Student: The target is an AMP-binding enzyme from Bacillus: RTGDLVKWTENGELIYLGRKDHQVSIRGFRIELSEIEAQLLALNEVKEAVVTTVKDASDQDALVAYVITDAETAALKESLKRILPEYMVPSWIIKLDQLPMTANGKVDLKALPAPD

The starting design is a 93-residue minibinder: SLRLRVLSARASEEEYSTLLSVKAVDEEGNLYSIYAFSSQITKIYMLIIKSPEGKKVIKLESEEQFEKLKEAFERIVKGESAEEFFGLVEALQ

Predicted structure:
């Protein structure tokens, strides 16, 4: 099923409990997507970040980041290279105006645009 | 102190890292987004606070500081008060 958990608060607000994803492996390295998301979120220019995988031209998993930012994506990628191991740096960083959301308040991964 | 109402609380727990996310509003409708992150791979522990005044990134001094945030976060998830979580966040600023 999904790796996301949701709970109602006492005030009727939605609490999103968490994502229980299987581990992702890229080129034999175990990758934790939330670490990449957190490093992007820590950059002053990034308002939102979601990281997932897609299949590349060789049918192998590759990292893609979707960000809400005014920054150049090349500058974001350079910043990540200073902080993360090379294999954790996304192959693509795609700018969005907003994250697509489901009715349940989760990011709608299926609505994210495909990288080139 | 600023009174905040939790809109959502999310945790992404992986083998070596955890990202906690709390979104809240004050009585005027202003949005606060608070993220707490821990990684055993990079040895990074941080708190990210997004508010109407801007964004603050705070390097936590220890895994223990992150674990206190996580314990307080878990009380929110259990339907208990969020005051401890927001109090820890305020104190770390």
């Amino acid at each position: 099923r999904t790796g996301d958990l949701v709970k109602w608060t006492e005030n009727g607000e939605l609490i999103y409990l968490g994502r229980k994803d299987h581990q992702v492996s890229i080129r034999g390295f175990r990758i934790e997507l939330s670490e990449i998301e957190a490093q992007l979120l820590a950059l002053n220019e990034v308002k939102e970040a979601v990281v997932t995988t897609v299949k590349d031209a060789s049918d192998q998993d590759a990292l893609v980041a979707y960000v809400i930012t005014d920054a150049e994506t090349a500058a974001l990628k350079e910043s990540l290279k200073r902080i993360l191991p090379e294999y954790m740096v996304p192959s693509w960083i795609i700018k969005l105006d907003q994250l697509p959301m489901t009715a349940n308040g989760k990011v709608d991964l299926k609505a994210l645009p495909a990288p080139d | 102190s600023l009174r905040l109402r939790v809109l959502s609380a999310r945790a992404s727990e992986e083998e070596y890292s955890t990202l906690l996310s709390v979104k809240a509003v004050d009585e005027e409708g202003n949005l606060y987004s608070i993220y707490a992150f821990s990684s055993q791979i990079t040895k990074i522990y941080m708190l990210i606070i997004k508010s109407p005044e801007g964004k603050k990134v705070i390097k936590l001094e220890s895994e223990e500081q992150f674990e206190k945030l996580k314990e307080a976060f878990e009380r929110i998830v259990k339907g208990e008060s969020a005051e401890e979580f927001f109090g820890l966040v305020e104190a770390l600023q």

How does it sit?

Tutor: All structures and binding outcomes here are computed predictions, not experimental measurements. The binder's first strand pairs with the backbone of target Tyr16, Leu17 and Arg19, and the following loop meets target Glu32 and Ser34. The binder's sheet covers the target helix bearing Glu35, Ala38, Leu41 and Ala42. Each variant is built on the best design so far, the incumbent, and compared with it.

Student: Binder Val6, on the first strand, grazes target Thr9, Glu13 and Ile15. Say we introduce Val6Gln. Gain, loss, or no real change?

Tutor: A predicted loss. No reliable pose emerges, so contacts cannot explain it.

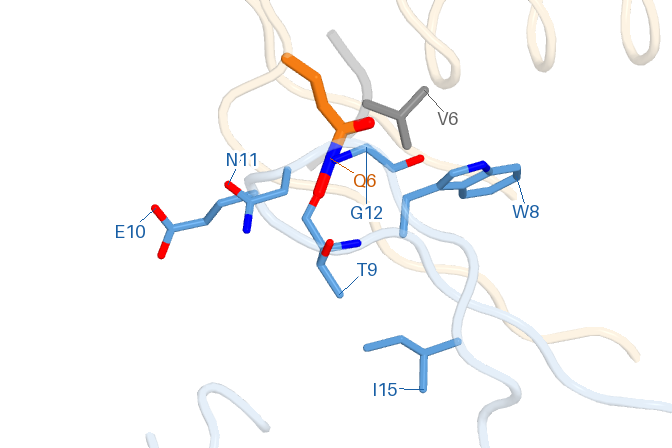
Val6Gln, with the old side chain gray, the new one orange, and target residues including Thr9 and Ile15 blue. In every panel, a dashed line is a polar contact in that particular model; the description keeps to bonds found in a majority of the models.

Student: Further along, binder Ala11 pairs with target Arg19's backbone, while binder Ser12 brushes target Arg19 and Ser34. Characterise the effect of Ala11Leu + Ser12Ile.

Tutor: Favourable: predicted binding improves, and both mutations are kept. Binder Leu11 rests against target Leu17 and pairs with target Gly18, while binder Ile12 meets target Lys20. The larger hydrophobic side chains probably bury more surface, though neither can be credited alone.

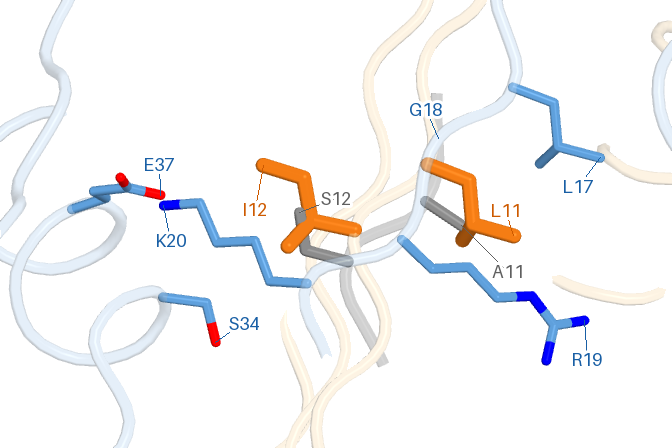
Ala11Leu + Ser12Ile beside target Leu17, Gly18, Arg19 and Lys20.

Student: In the binder's sheet, Tyr35 touches target Leu41, and Met46 touches target Ala38. Is Tyr35Phe + Met46Pro a poorer binder than the incumbent?

Tutor: Yes, it is predicted to be far poorer, with no dependable pose. Proline lacks the backbone hydrogen used in strand pairing and may disrupt the sheet, but the lost tyrosine hydroxyl could also matter.

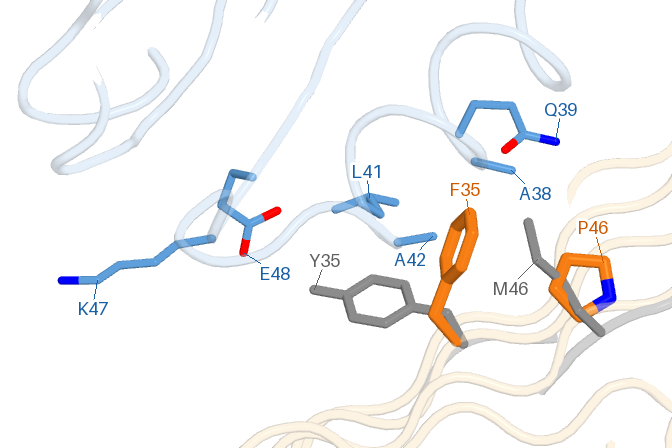
Tyr35Phe + Met46Pro laid onto the earlier design's pose, near target Ala38, Leu41 and Ala42.

Student: Binder Glu14, in the loop, hydrogen-bonds to target Ser34 and the backbone of target Leu33 and Ser34. Binder Val57, on the fifth strand, touches target Ala42. Characterise the outcome of Glu14Asp + Val57Glu.

Tutor: Severely impaired binding is predicted, and the placement is uncertain. Aspartate may be too short to cap the target helix, while glutamate puts a charge at a nonpolar contact. Either could be responsible.

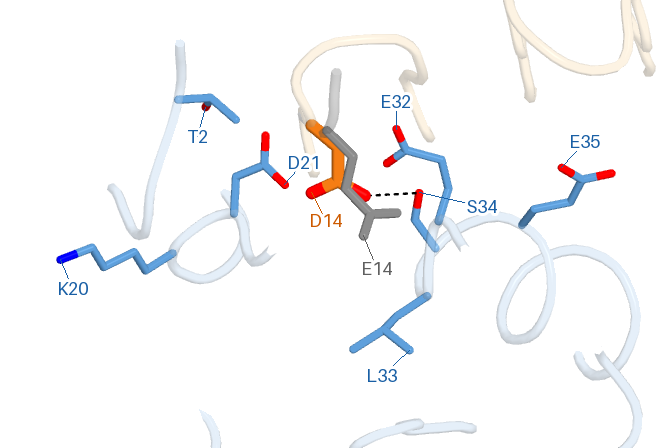
Glu14Asp near target Glu32, Leu33 and Ser34.

Student: The binder's loop residue Tyr16 lies against target Glu32 and bonds to it through the backbone, while binder Tyr35 covers target Leu41. Does Tyr16Arg + Tyr35Glu bring a gain, a loss, or neither?

Tutor: A computed loss. Binder Arg16 makes a salt bridge with target Glu32, but binder Glu35 scarcely reaches target Leu41, and binder Glu14 and Ser17 lose hydrogen bonds at the helix's start. Those losses may outweigh the new charge pair.

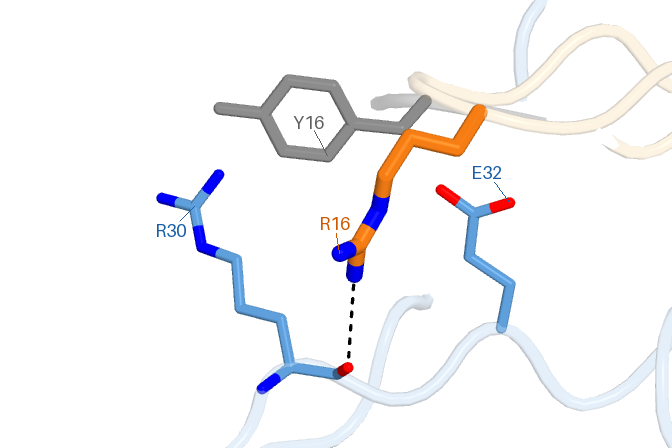
Tyr16Arg with target Arg30 and Glu32.

Student: Binder Ser17, on the second strand, hydrogen-bonds to target Glu32 and Ser34. What is the effect of Ser17Leu?

Tutor: Strongly unfavourable: predicted binding suffers, and no convincing pose remains. Leucine's side chain cannot make those bonds and is probably too bulky for this polar spot.

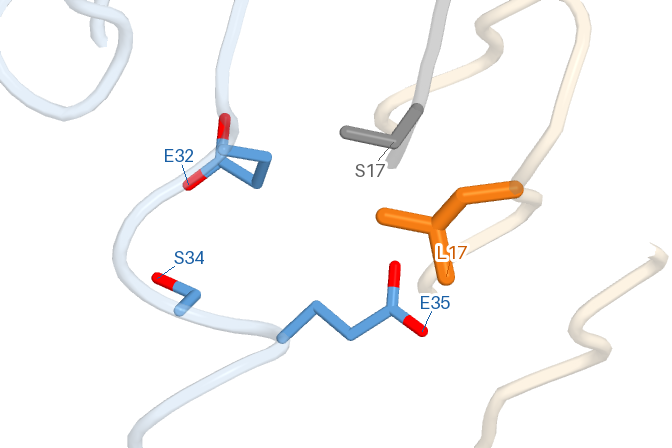
Ser17Leu with target Glu32, Ser34 and Glu35.

Student: Binder Ala9 touches target Ile15 and pairs with target Tyr16. Binder Phe37, on the third strand, spans target Ser34, Glu35 and Ala38. Is Ala9Val + Phe37Met poorer than the incumbent?

Tutor: Yes, poorer in the prediction. Binder Val9 keeps the packing but loses the backbone bond, and binder Met37 retains only target Ala38. Losing the broad aromatic ring is a plausible cause, though it is not isolated here.

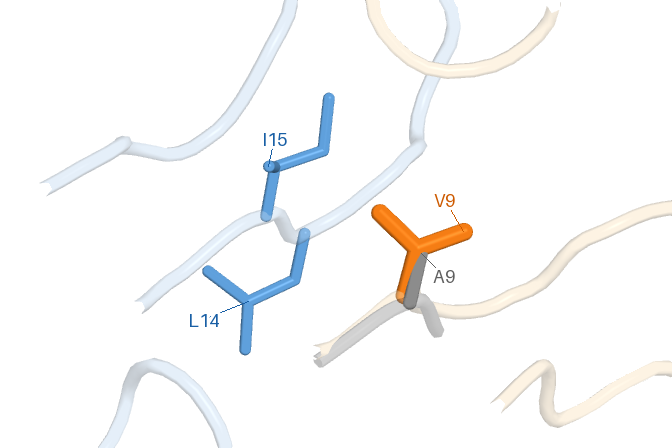
Ala9Val beside target Leu14 and Ile15.

Student: Binder Tyr16 and Tyr35 still rest on target Glu32 and Leu41. Characterise the outcome of Tyr16Glu + Tyr35Leu.

Tutor: Impaired binding, as modelled. Binder Glu16 keeps the backbone bond without the packing, binder Leu35 hardly meets target Leu41, and binder Glu14 loses its bonds to the helix backbone. One or both rings may help seat the binder.

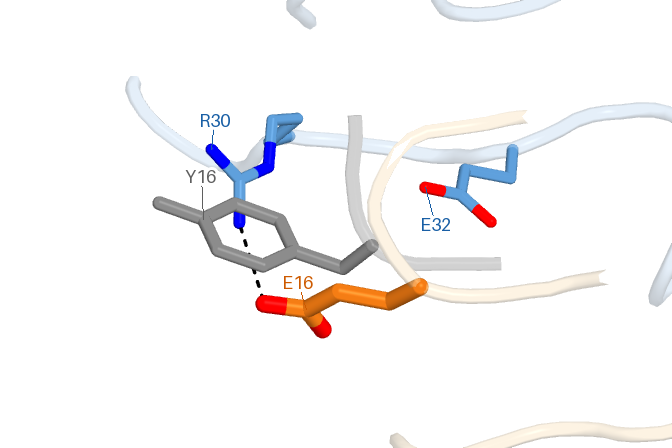
Tyr16Glu with target Arg30 and Glu32.

Student: Binder Glu13, ending the first strand, forms a salt bridge with target Arg19. Say we make Glu13Asp. Gain, loss, or no real change?

Tutor: A loss is expected. The bridge disappears, and binder Leu11 loses its contacts with target Leu17 and Gly18. Aspartate is shorter and less suited to strands, so it may unsettle this stretch.

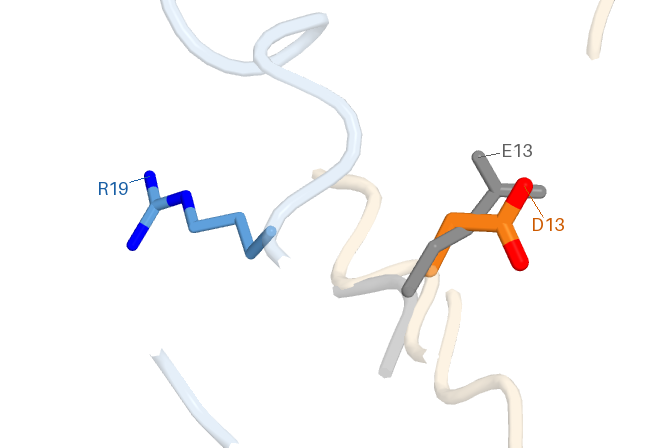
Glu13Asp beside target Arg19.

Student: Binder Lys55, on the fifth strand, hydrogen-bonds to target Asn44 and the backbone of target Ala42 and Leu43. Characterise the effect of Lys55Gln.

Tutor: Favourable: modelled binding improves, making this the incumbent. Binder Gln55 bonds to target Ala42's backbone and touches target Asn44, while binder Lys50 gains contact with target Leu41. A shorter, neutral hydrogen-bond donor may fit the helix end better, though the contacts offer no clear explanation.

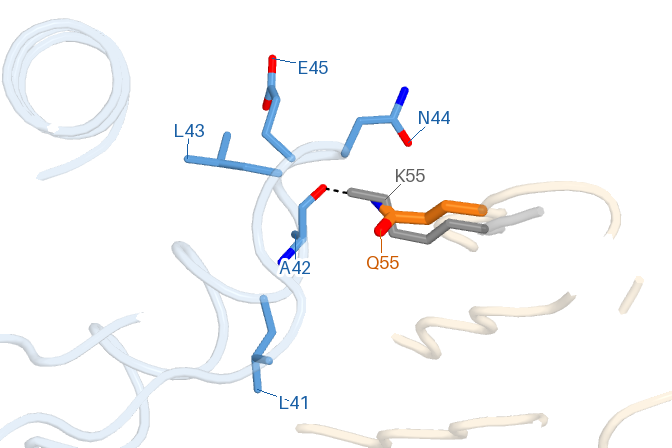
Lys55Gln near target Ala42, Leu43 and Asn44.

Student: Binder Ser8, on the first strand, only skims target Glu13 and Leu14. Is Ser8Lys a poorer binder?

Tutor: No, it is predicted to be about equivalent. The lysine bonds to target Gly105's backbone, perhaps too exposed a contact to add much. Serine stays.

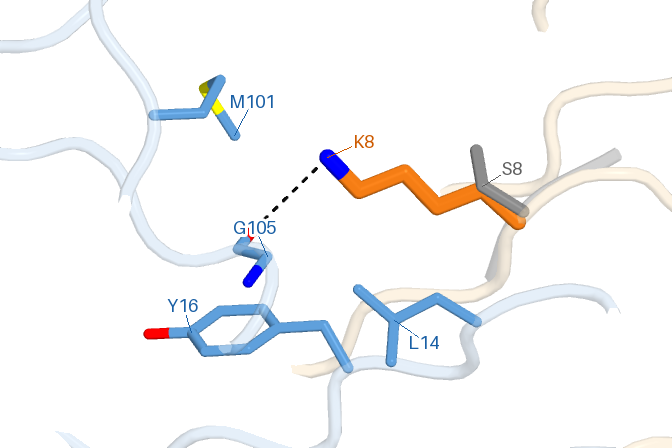
Ser8Lys with target Leu14, Tyr16, Met101 and Gly105.

Student: Binder Glu13 now pairs with target Gly18 and Lys20, and binder Ile44, on the fourth strand, grazes target Glu35 and Gln39. What is the outcome of Glu13Asp + Ile44Val?

Tutor: Impaired predicted binding. Binder Asp13 pairs with target Arg19 instead, and binder Val44 only brushes target Gln39. The altered pairing fits aspartate disturbing the strand, although valine may contribute.

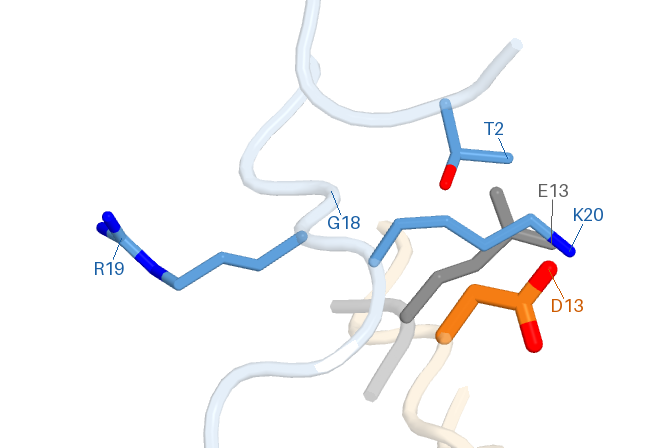
Glu13Asp near target Gly18, Arg19 and Lys20.

Student: Binder Ser8 makes little contact, while binder Gln55 holds target Ala42's backbone. Does Ser8Leu + Gln55Leu give a gain, a loss, or neither?

Tutor: A predicted loss. Binder Leu8 hardly reaches target Leu14, and binder Leu55 touches target Asn44 without the hydrogen bond. That missing bond may matter, but the two effects are not separated.

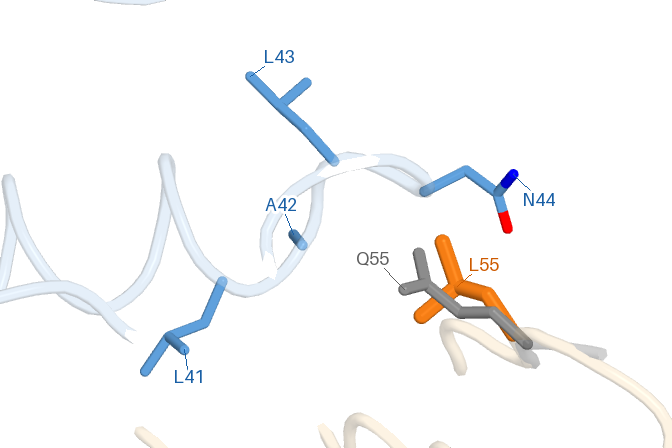
Gln55Leu near target Ala42, Leu43 and Asn44.

Student: Binder Ala9 still touches target Ile15 and pairs with target Tyr16. Characterise the effect of Ala9Ile.

Tutor: Neutral: computed binding is essentially unaltered, so alanine stays. Isoleucine keeps both contacts. This tolerance of branching suggests that Phe37Met is the costlier half of Ala9Val + Phe37Met.

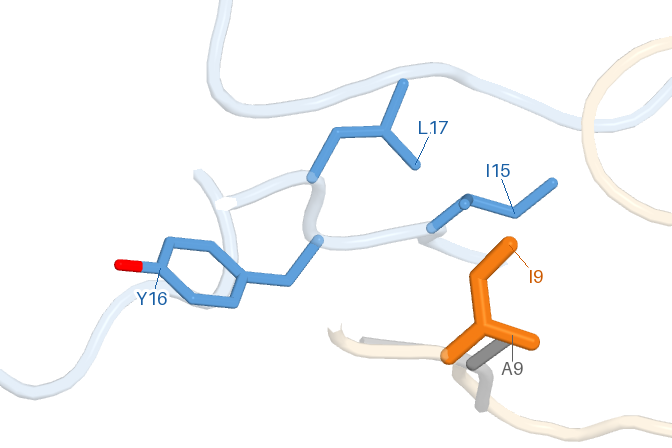
Ala9Ile beside target Ile15, Tyr16 and Leu17.

Student: Binder Thr42, in a loop, touches and hydrogen-bonds to target Glu35. Lys78, in the binder's helix, has no steady target contact. Is Thr42Ser + Lys78Glu poorer than the incumbent?

Tutor: No, it is a better binder by prediction, and both mutations carry forward. Binder Ser42 keeps the bond, and binder Glu78 makes no lasting contact. Elsewhere, binder Val6 engages target Glu13, and binder Leu7 and Ser8 engage target Leu14. Longer strand pairing may explain the gain, but which mutation promotes it is unclear.

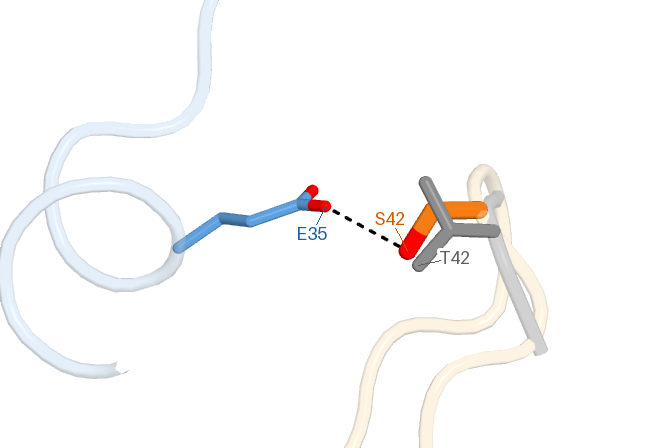
Thr42Ser with target Glu35.

Student: Binder Leu19, on the second strand, rests on target Ser34, and binder Phe37 covers target Ser34, Glu35 and Ala38. Characterise the outcome of Leu19Gln + Phe37Ile.

Tutor: Greatly impaired binding is expected, with no trustworthy pose. Adding polarity while removing the ring probably spoils the surface that receives the target helix.

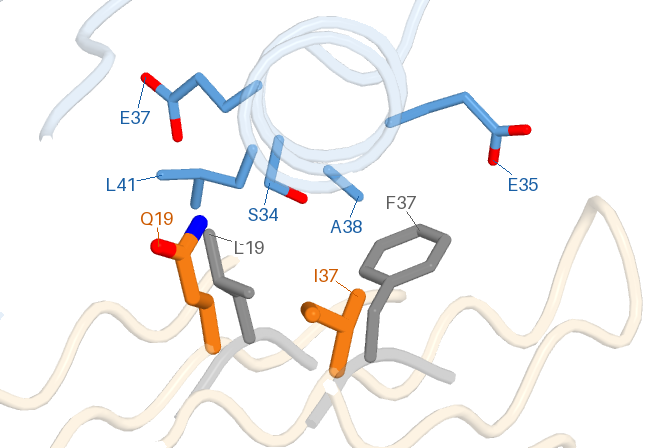
Leu19Gln + Phe37Ile near target Ser34, Glu35 and Ala38.

Student: Binder Ser8 now sits against target Leu14. Say we introduce Ser8Tyr. Gain, loss, or no real change?

Tutor: A modelled loss. The ring only grazes target Leu14, Tyr16, Met101 and Gly105. Binder Ala9 loses its pairing with target Leu14, and binder Arg10 its bond to target Gly105. A rigid ring may be harder to accommodate than flexible lysine.

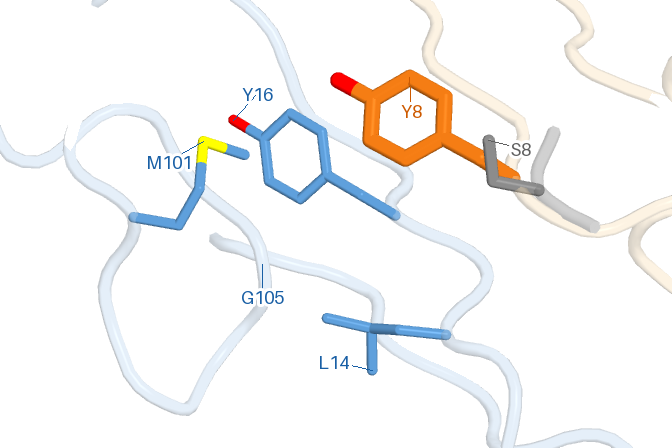
Ser8Tyr with target Leu14, Tyr16, Met101 and Gly105.

Student: Binder Leu7 pairs with target Leu14, and binder Lys23, on the second strand, forms a salt bridge with target Glu48. What is the effect of Leu7Met + Lys23Ile?

Tutor: Unfavourable: predicted binding suffers. Neither new residue holds a steady target contact, so the lost pairing, the lost bridge or both may be responsible.

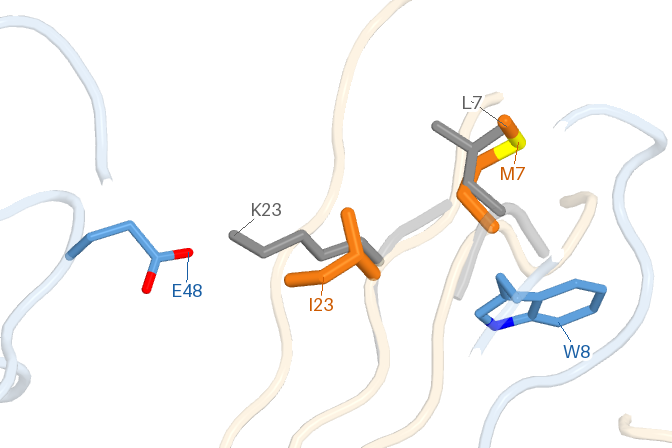
Leu7Met + Lys23Ile with target Trp8 and Glu48.

Student: In this incumbent, binder Glu13 still pairs with target Gly18 and Lys20. Is Glu13Asp a poorer binder here?

Tutor: Yes, poorer as computed. Binder Asp13 pairs only with target Lys20, and binder Ile12 loses contact with target Tyr16 and Gly18. Again, aspartate seems to loosen the strand.

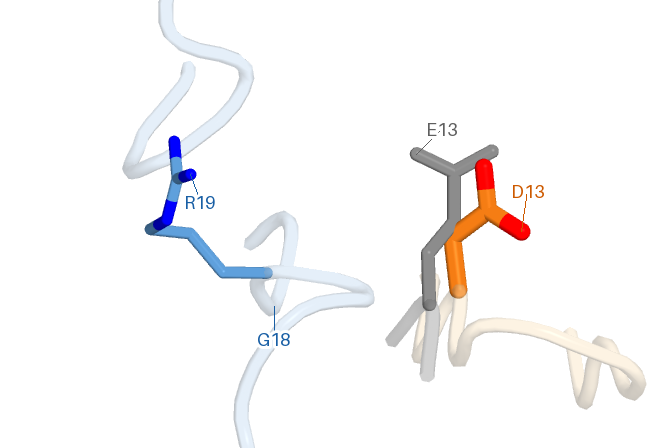
Glu13Asp beside target Gly18 and Arg19.

Student: Which design is best overall?

Tutor: The one carrying Ala11Leu + Ser12Ile + Thr42Ser + Lys55Gln + Lys78Glu. It is predicted to bind far better than the start, with a confidently modelled interface. Its sequence is: SLRLRVLSARLIEEEYSTLLSVKAVDEEGNLYSIYAFSSQISKIYMLIIKSPEGQKVIKLESEEQFEKLKEAFERIVEGESAEEFFGLVEALQ

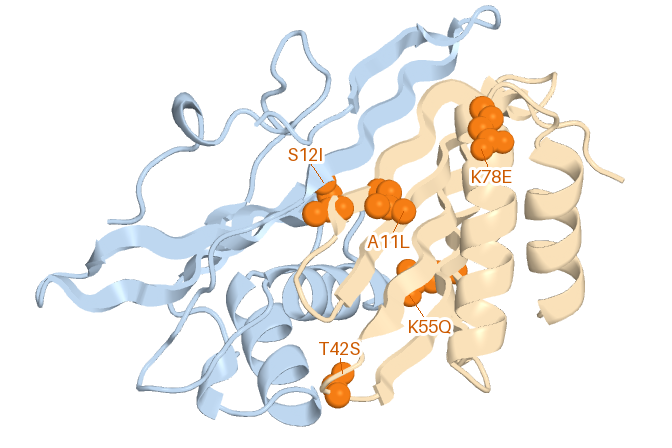
The final complex, with the target pale blue, the binder pale orange, and side chains that differ from the start as orange spheres.

Student: What does this target want from a binder?

Tutor: The predictions favour a binder strand paired along target Leu14 to Lys20, with hydrophobic Leu11 and Ile12 together, and glutamate at binder position 13. Binder position 9 accepts alanine or isoleucine, and position 8 serine or lysine.

At the start of the target helix, they favour small, polar binder Ser17 and the hydrogen bonds of binder Glu14. Along that helix, they favour a hydrophobic and aromatic face of binder Leu19, Tyr35, Phe37, Met46 and Val57, flanked by binder Tyr16 on target Glu32 and binder Lys23 on target Glu48. Apart from Ser17, these preferences rest on paired mutations. Binder Ser42 keeps a hydroxyl for target Glu35, and binder Gln55 supplies an amide at the helix's end.

They argue against aspartate at binder position 13, leucine at 17, tyrosine at 8 and glutamine at 6, and probably against proline or added charge in the face covering the helix.